Researcher: How does a binder cover a patch of greasy side chains while also satisfying the acidic and basic groups around it? That is the problem on this bacterial RelE/StbE replicon stabilization toxin.

The target sequence is: MNIEFRKSFETDLRNLKDRKIKRQIQAIIEEIESAKSLTELRNVKAIQGYRGFYRIRIGDYRLGLYLEQDTVALVRLLHRKEMYRYFP

The starting minibinder, our first working design, is: SEERRRAIRDLLNALARRGRIRAAWSFVVLHDELVGSLEGDNRRARELLDELADLARRMPTADEREARRLTRRAERLIRALAEVAERYRRNQ

Predicted starting complex, target first:
Amino acid sequence: MNIEFRKSFETDLRNLKDRKIKRQIQAIIEEIESAKSLTELRNVKAIQGYRGFYRIRIGDYRLGLYLEQDTVALVRLLHRKEMYRYFP
Amino acid sequence: SEERRRAIRDLLNALARRGRIRAAWSFVVLHDELVGSLEGDNRRARELLDELADLARRMPTADEREARRLTRRAERLIRALAEVAERYRRNQ
């Protein structure tokens, strides 16, 4: 699947100082690129009530995704406690 | 700096669309670590970032041959920037 980087994701990433999470995101990006659907990935869940929106668990963080056709946008990168308030 | 961030995002998405996701992500990590401090202190880093921004502006109108050329050049510039960043960190 194709990947797109949203401005909101870049802003969230700049606010994080954790180098470890950046390596974990790299692995997830490569999995998304080779996958035919998001349901093939571990730790992925659809967001109830919001068609096309998913999240991936990364430790205490959540990577917010939006799938349109065969393009996966990286939308948000938030702590699990913030995710339910601000995504989507 | 907002103009710079937009150009960087455009380059990332151009590289990703061309199957260069590893290069795109390497640049994300590098830029995030170095913006502000390295750019202000290092003329070579500023020149490399300006050249990458120029490539990002040219990519949307490039034909296939030019897009391949710009992609290869972007990857070389990202490697050069990584080398500058490594030397800067070693000297701090």
């Amino acid at each position: 699947m194709n990947i797109e980087f949203r401005k909101s994701f870049e802003t969230d990433l700049r606010n994080l100082k954790d180098r470890k999470i950046k390596r974990q995101i790299q692995a997830i990006i490569e999995e998304i690129e080779s996958a035919k659907s998001l349901t093939e990935l571990r730790n992925v869940k659809a967001i109830q009530g919001y068609r096309g929106f998913y999240r991936i668990r990364i430790g205490d963080y959540r990577l917010g995704l939006y799938l349109e056709q065969d393009t996966v946008a990286l939308v948000r990168l938030l702590h699990r406690k913030e995710m339910y308030r601000y995504f989507p | 700096s907002e103009e710079r961030r937009r150009a960087i995002r455009d380059l990332l998405n151009a590289l990703a669309r061309r199957g260069r996701i590893r290069a795109a992500w390497s640049f994300v990590v590098l830029h995030d670590e170095l913006v502000g401090s390295l750019e202000g202190d290092n003329r070579r880093a500023r020149e490399l970032l300006d050249e990458l921004a120029d490539l990002a502006r040219r990519m949307p109108t490039a034909d296939e041959r030019e897009a391949r050329r710009l992609t290869r050049r972007a990857e070389r510039l990202i490697r050069a920037l990584a080398e500058v960043a490594e030397r800067y960190r070693r000297n701090q």

Modeller: Every structure and binding change here is computed, not measured. The binder's first helix lies by a target strand carrying I3, E4 and F5. Its second faces a helical surface where target L13, I25 and I29 sit among charged residues.

Researcher: Does the V29W candidate, altered in helix 2, bind more tightly than the working design?

Modeller: No, less tightly, by prediction. Binder V29 rests against target K22. The much larger indole may not fit there, but the candidate has no reliable placement to confirm that. Valine stays.

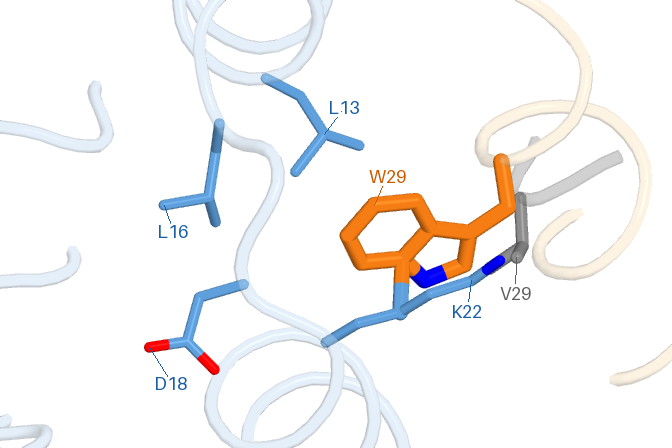
V29W near target L13, L16, D18 and K22, with the old side chain gray, the new one orange and target residues blue. Dashes in these pictures mark polar contacts in a single prediction; the description keeps to bonds found in a majority of the models.

Researcher: How would you rate R9K, in helix 1: helps, hurts or neutral?

Modeller: It is predicted to hurt. Binder R9 lies against target K7 and E10, forming a salt bridge with the latter. Lysine keeps the charge, yet the complex becomes uncertain, so positive charge alone seems insufficient.

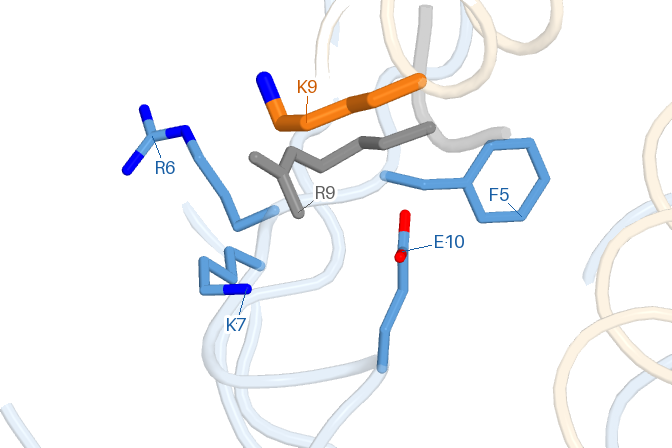
R9K beside target F5, R6, K7 and E10.

Researcher: Could R9A weaken the interaction?

Modeller: Unlikely; predicted binding stays similar. Alanine makes no lasting target contact, and binder N13 loses its packing against target F5. The salt bridge therefore looks dispensable, which leaves lysine's poorer result unexplained. With nothing gained, R9 remains.

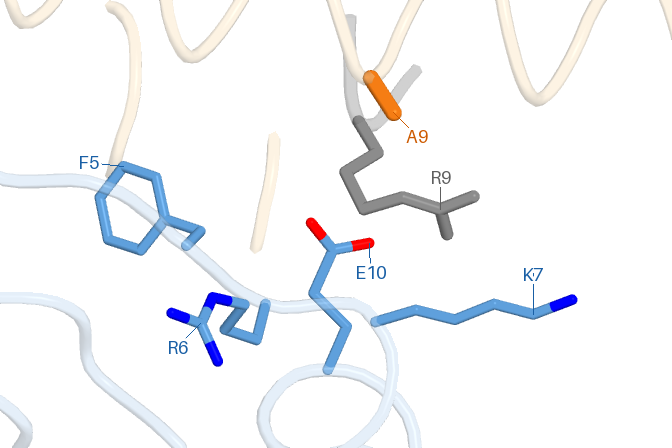
R9A with target F5, R6, K7 and E10.

Researcher: Consider N13L, a turn further along helix 1. Does it raise, lower or preserve binding?

Modeller: It lowers predicted binding sharply. Binder N13 sits against target E4 and F5 and hydrogen-bonds to the F5 backbone. Leucine is similar in size, but its side chain cannot make that bond, which may be why no dependable arrangement emerges.

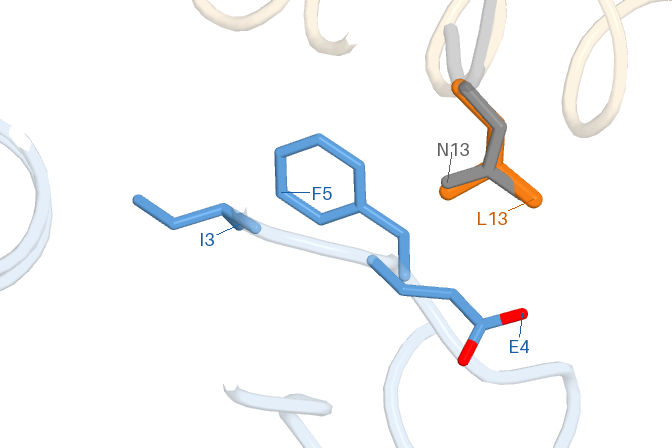
N13L laid onto the earlier design's pose, with target I3, E4 and F5.

Researcher: Assume A16L is introduced in the same helix. Is binding predicted to drop?

Modeller: Yes, steeply. Binder A16 only grazes target I3 and F5, and with leucine the binder's position is unresolved. What looks like room for more hydrophobic contact may be a gap that admits only a small side chain.

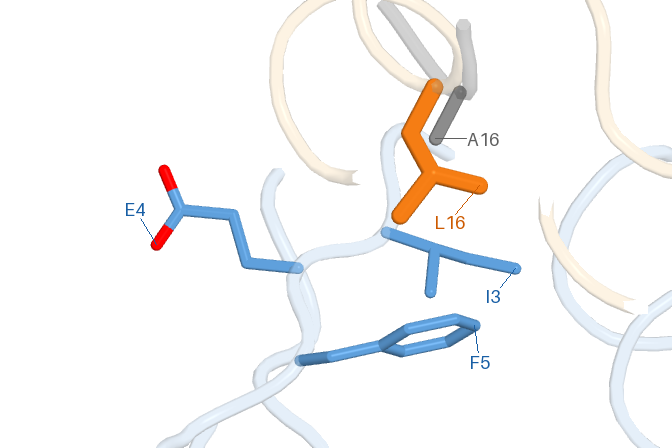
A16L next to target I3, E4 and F5.

Researcher: Does the D32Q candidate, changed in helix 2, bind more tightly than the working design?

Modeller: Yes, far more tightly in the prediction. Binder D32 forms a salt bridge with target K22. Glutamine instead hydrogen-bonds to K22 and to the backbone of target L13, and lies against L13 and R14. Its longer, neutral amide can both donate and accept hydrogen bonds, which probably suits this spot. The gain comes despite two losses: binder W25's hydrogen bond to the target K22 backbone, and binder E33's salt bridge with target R19. D32Q enters the working design.

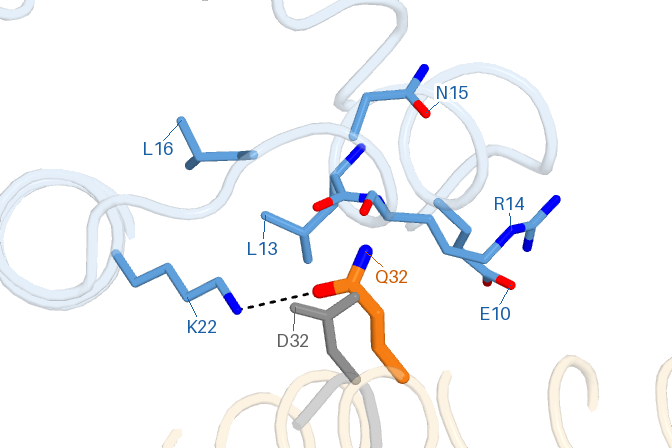
D32Q among target E10, L13, R14, N15, L16 and K22.

Researcher: Does I21S, also in helix 2, help, hurt or make no difference?

Modeller: It hurts predicted binding badly. Binder I21 nestles against target I3, F5, I29 and E33, while serine holds no steady contact. Packing also disappears between binder R22 and target E30, and between binder Q32 and target L13. A small polar group presumably cannot cover this largely hydrophobic patch.

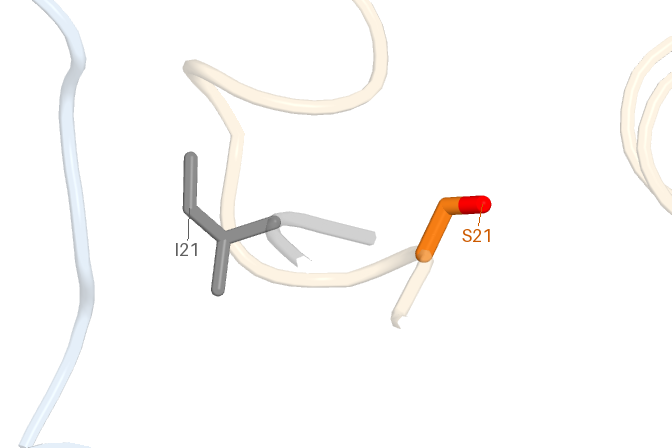
I21S, with the old binder laid onto the new pose and no target residues drawn.

Researcher: Could N13K weaken the interaction?

Modeller: Yes, it is expected to weaken it greatly. The candidate cannot be placed with confidence. Lysine is polar, but its long, charged side chain is probably a poor substitute for the short amide that meets the target F5 backbone.

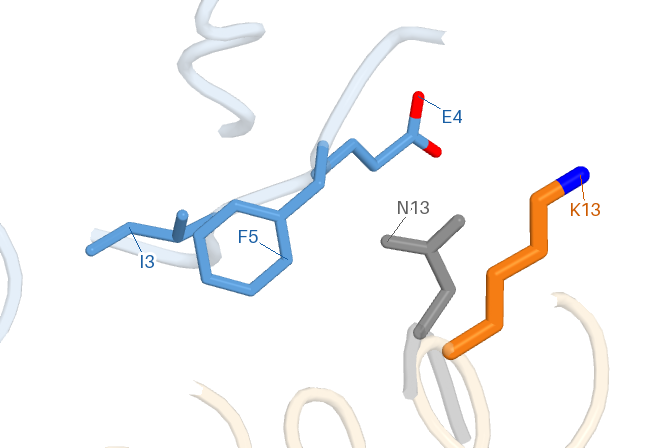
N13K alongside target I3, E4 and F5.

Researcher: Consider N13Q. Does it raise, lower or preserve binding?

Modeller: It lowers modelled binding a great deal. Glutamine keeps the hydrogen bond to the target F5 backbone and the contact with E4, but no longer packs against F5. The bond alone is apparently not enough, and one extra methylene may spoil the close fit to the strand.

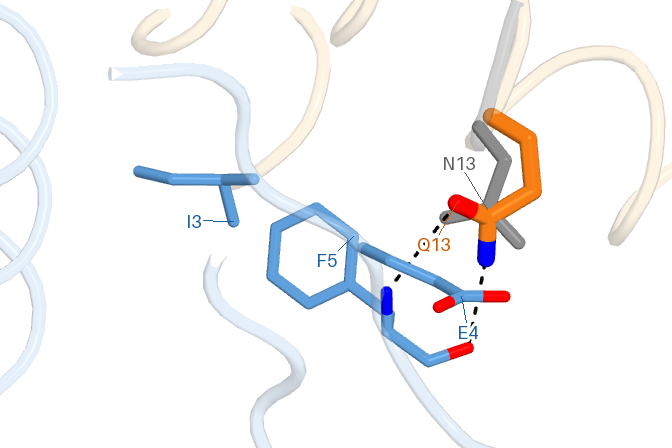
N13Q with target I3, E4 and F5.

Researcher: Suppose the replacement is N13Y. Is binding predicted to drop?

Modeller: Yes, by a large margin. No trustworthy complex shows what becomes of asparagine's contacts with target E4 and F5. An aromatic ring is plausibly too bulky so near the backbone.

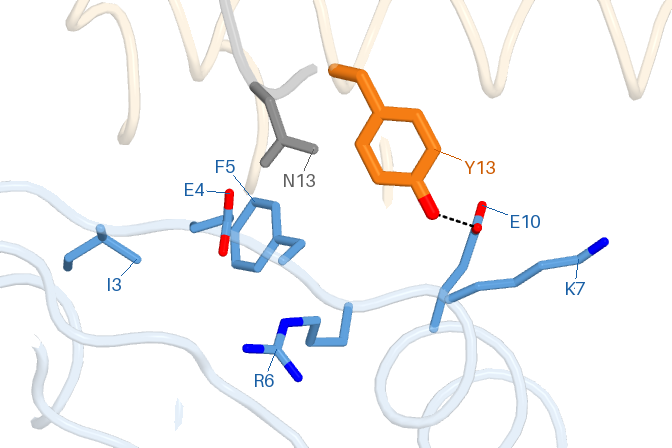
N13Y near target I3, E4, F5, R6, K7 and E10.

Researcher: And does the N13A candidate bind more tightly than the working design?

Modeller: No, much less tightly, as computed, and its placement is again uncertain. Alanine should crowd nothing, but its methyl cannot hydrogen-bond to target F5. Together, these replacements suggest that the position needs both asparagine's amide and its reach. N13 stays.

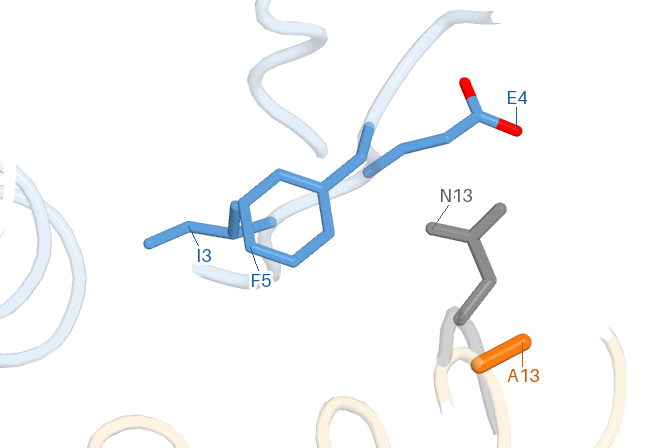
N13A beside target I3, E4 and F5.

Researcher: Rate R9H/W25Q, which spans helices 1 and 2: helps, hurts or neutral?

Modeller: It hurts, according to the prediction. Binder W25 spreads across target F5, F9, L13, K22, I25, Q26 and I29. Glutamine reaches only Q26, I29 and E30, hydrogen-bonding to the last. Binder H9 touches target R6, K7 and E10, with a hydrogen bond to E10 replacing the salt bridge. Binder L12 and V29 pick up target E10 and Q26 respectively, while binder R22 stops packing against E30. Losing the indole's hydrophobic cover is a plausible cause, but neither replacement is isolated, and neither is kept.

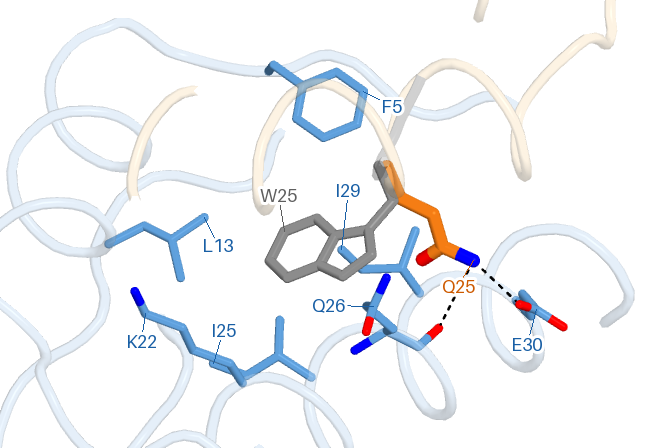
W25Q among target F5, L13, K22, I25, Q26, I29 and E30.

Researcher: Could R5E, early in helix 1, weaken the interaction?

Modeller: Unlikely; it is predicted to strengthen it. Binder R5 puts a positive charge near target R14, which is also positive. Glutamate only brushes R14 in this candidate, so relief of repulsion may matter more than direct pairing. Binder Q32 also gains a hydrogen bond to R14. The working design now carries R5E/D32Q.

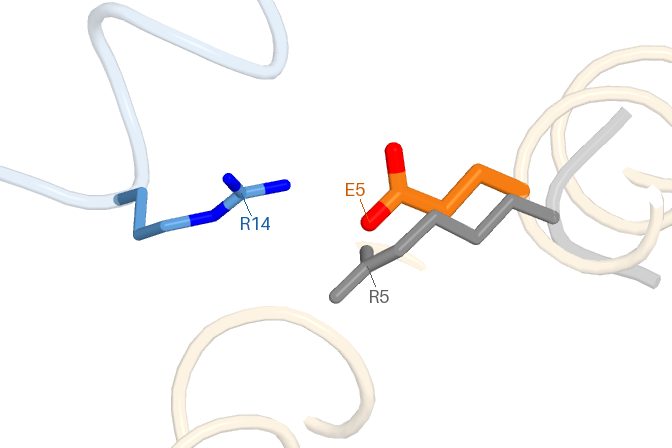
R5E next to target R14.

Researcher: Consider L12A, in that helix too. Does it raise, lower or preserve binding?

Modeller: It raises predicted binding. Binder L12 presses on target F5, which alanine merely skims. Around it, binder I21 and A24 lose contact with F5, binder V28 shifts from target L13 to F5, and binder R9 gains target R6. The smaller residue may let the helices settle better, though the contacts do not clearly explain the gain. L12A is carried forward.

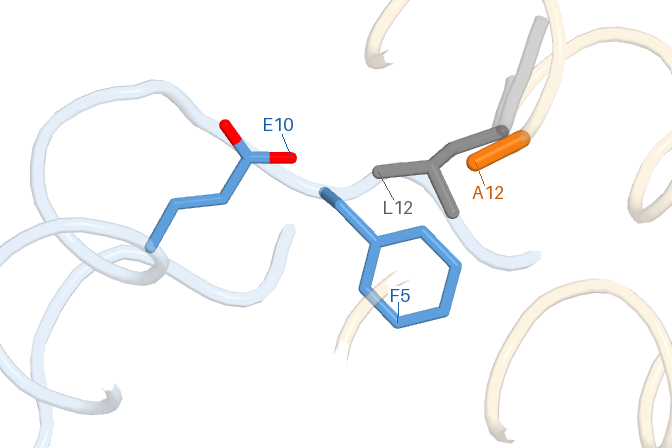
L12A with target F5 and E10.

Researcher: Assume R9W is introduced next. Is binding predicted to drop?

Modeller: Yes, markedly. Binder R9 now lies along target R6, K7 and E10. Tryptophan touches F5 and E10 and forms no salt bridge. Binder I21 regains target F5 and binder W25 its bond to the K22 backbone, but binder N13, V28 and Q32 lose packing against target E4, F5 and E10 respectively. Since alanine is tolerated in the starting design, disruption by the ring seems a likelier cause than lost charge. R9 is retained.

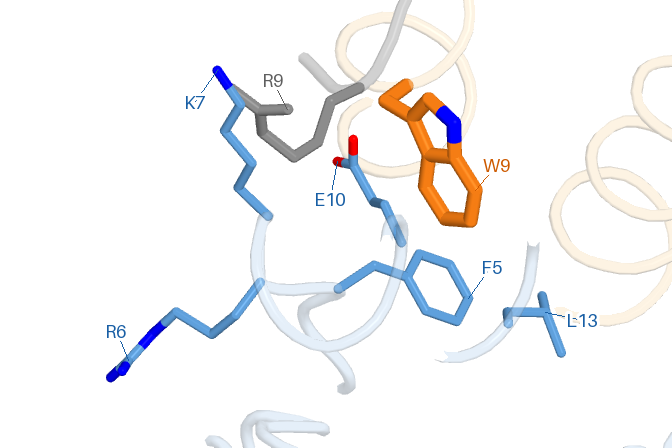
R9W near target F5, R6, K7, E10 and L13.

Researcher: Does F27L/A56G, in helices 2 and 3, bind more tightly than the working design?

Modeller: Yes, it is predicted to bind more tightly. Neither position makes steady contact with the target before or after, and binder E33 loses a salt bridge with target K22, so the contacts offer no explanation. The binder's own packing may adjust, but neither replacement can take the credit alone. Both are kept.

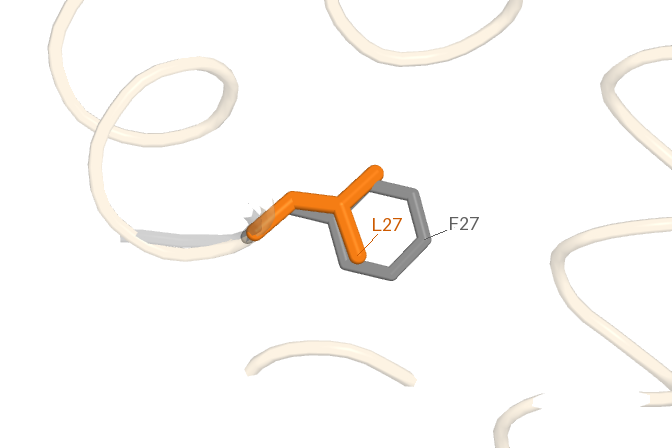
F27L in close-up, with no target residue near enough to be drawn.

Researcher: Which design ranks best overall?

Modeller: The one carrying R5E/L12A/F27L/D32Q/A56G. Its predicted binding is far better than the start's, and its interface is modelled with confidence.

Its sequence is: SEERERAIRDLANALARRGRIRAAWSLVVLHQELVGSLEGDNRRARELLDELADLGRRMPTADEREARRLTRRAERLIRALAEVAERYRRNQ

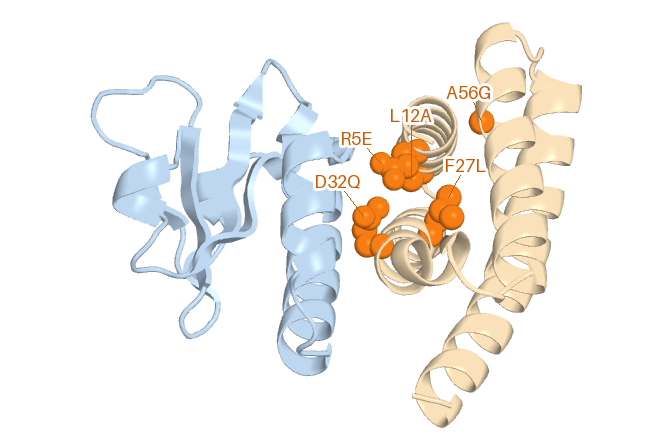
The whole final complex, with the target pale blue, the binder pale orange and side chains that differ from the start as orange spheres.

Researcher: So what does this target want from a binder?

Modeller: The predictions favor a hydrophobic centre with closely fitted polar groups around it. Binder I21 covers target I3 and I29. Binder W25 spans the patch around target F5, F9 and L13, though its only replacement comes paired with another. At the strand, they favor asparagine at binder position 13, bonded to the target F5 backbone, with alanine rather than leucine at 12 and 16.

Near target R14, they favor glutamine at binder position 32 and glutamate at 5, which forms a salt bridge with R14 in the final complex. Binder E2, R9 and R22 pair with target K7, E10 and E30 respectively, although the R9 bridge appears optional. Binder R89 remains near the like-charged target R19, with unknown effect.

They argue against replacing binder N13, putting a small polar residue at 21, leaving arginine at 5, using lysine at 9, or placing tryptophan at 9 or 29.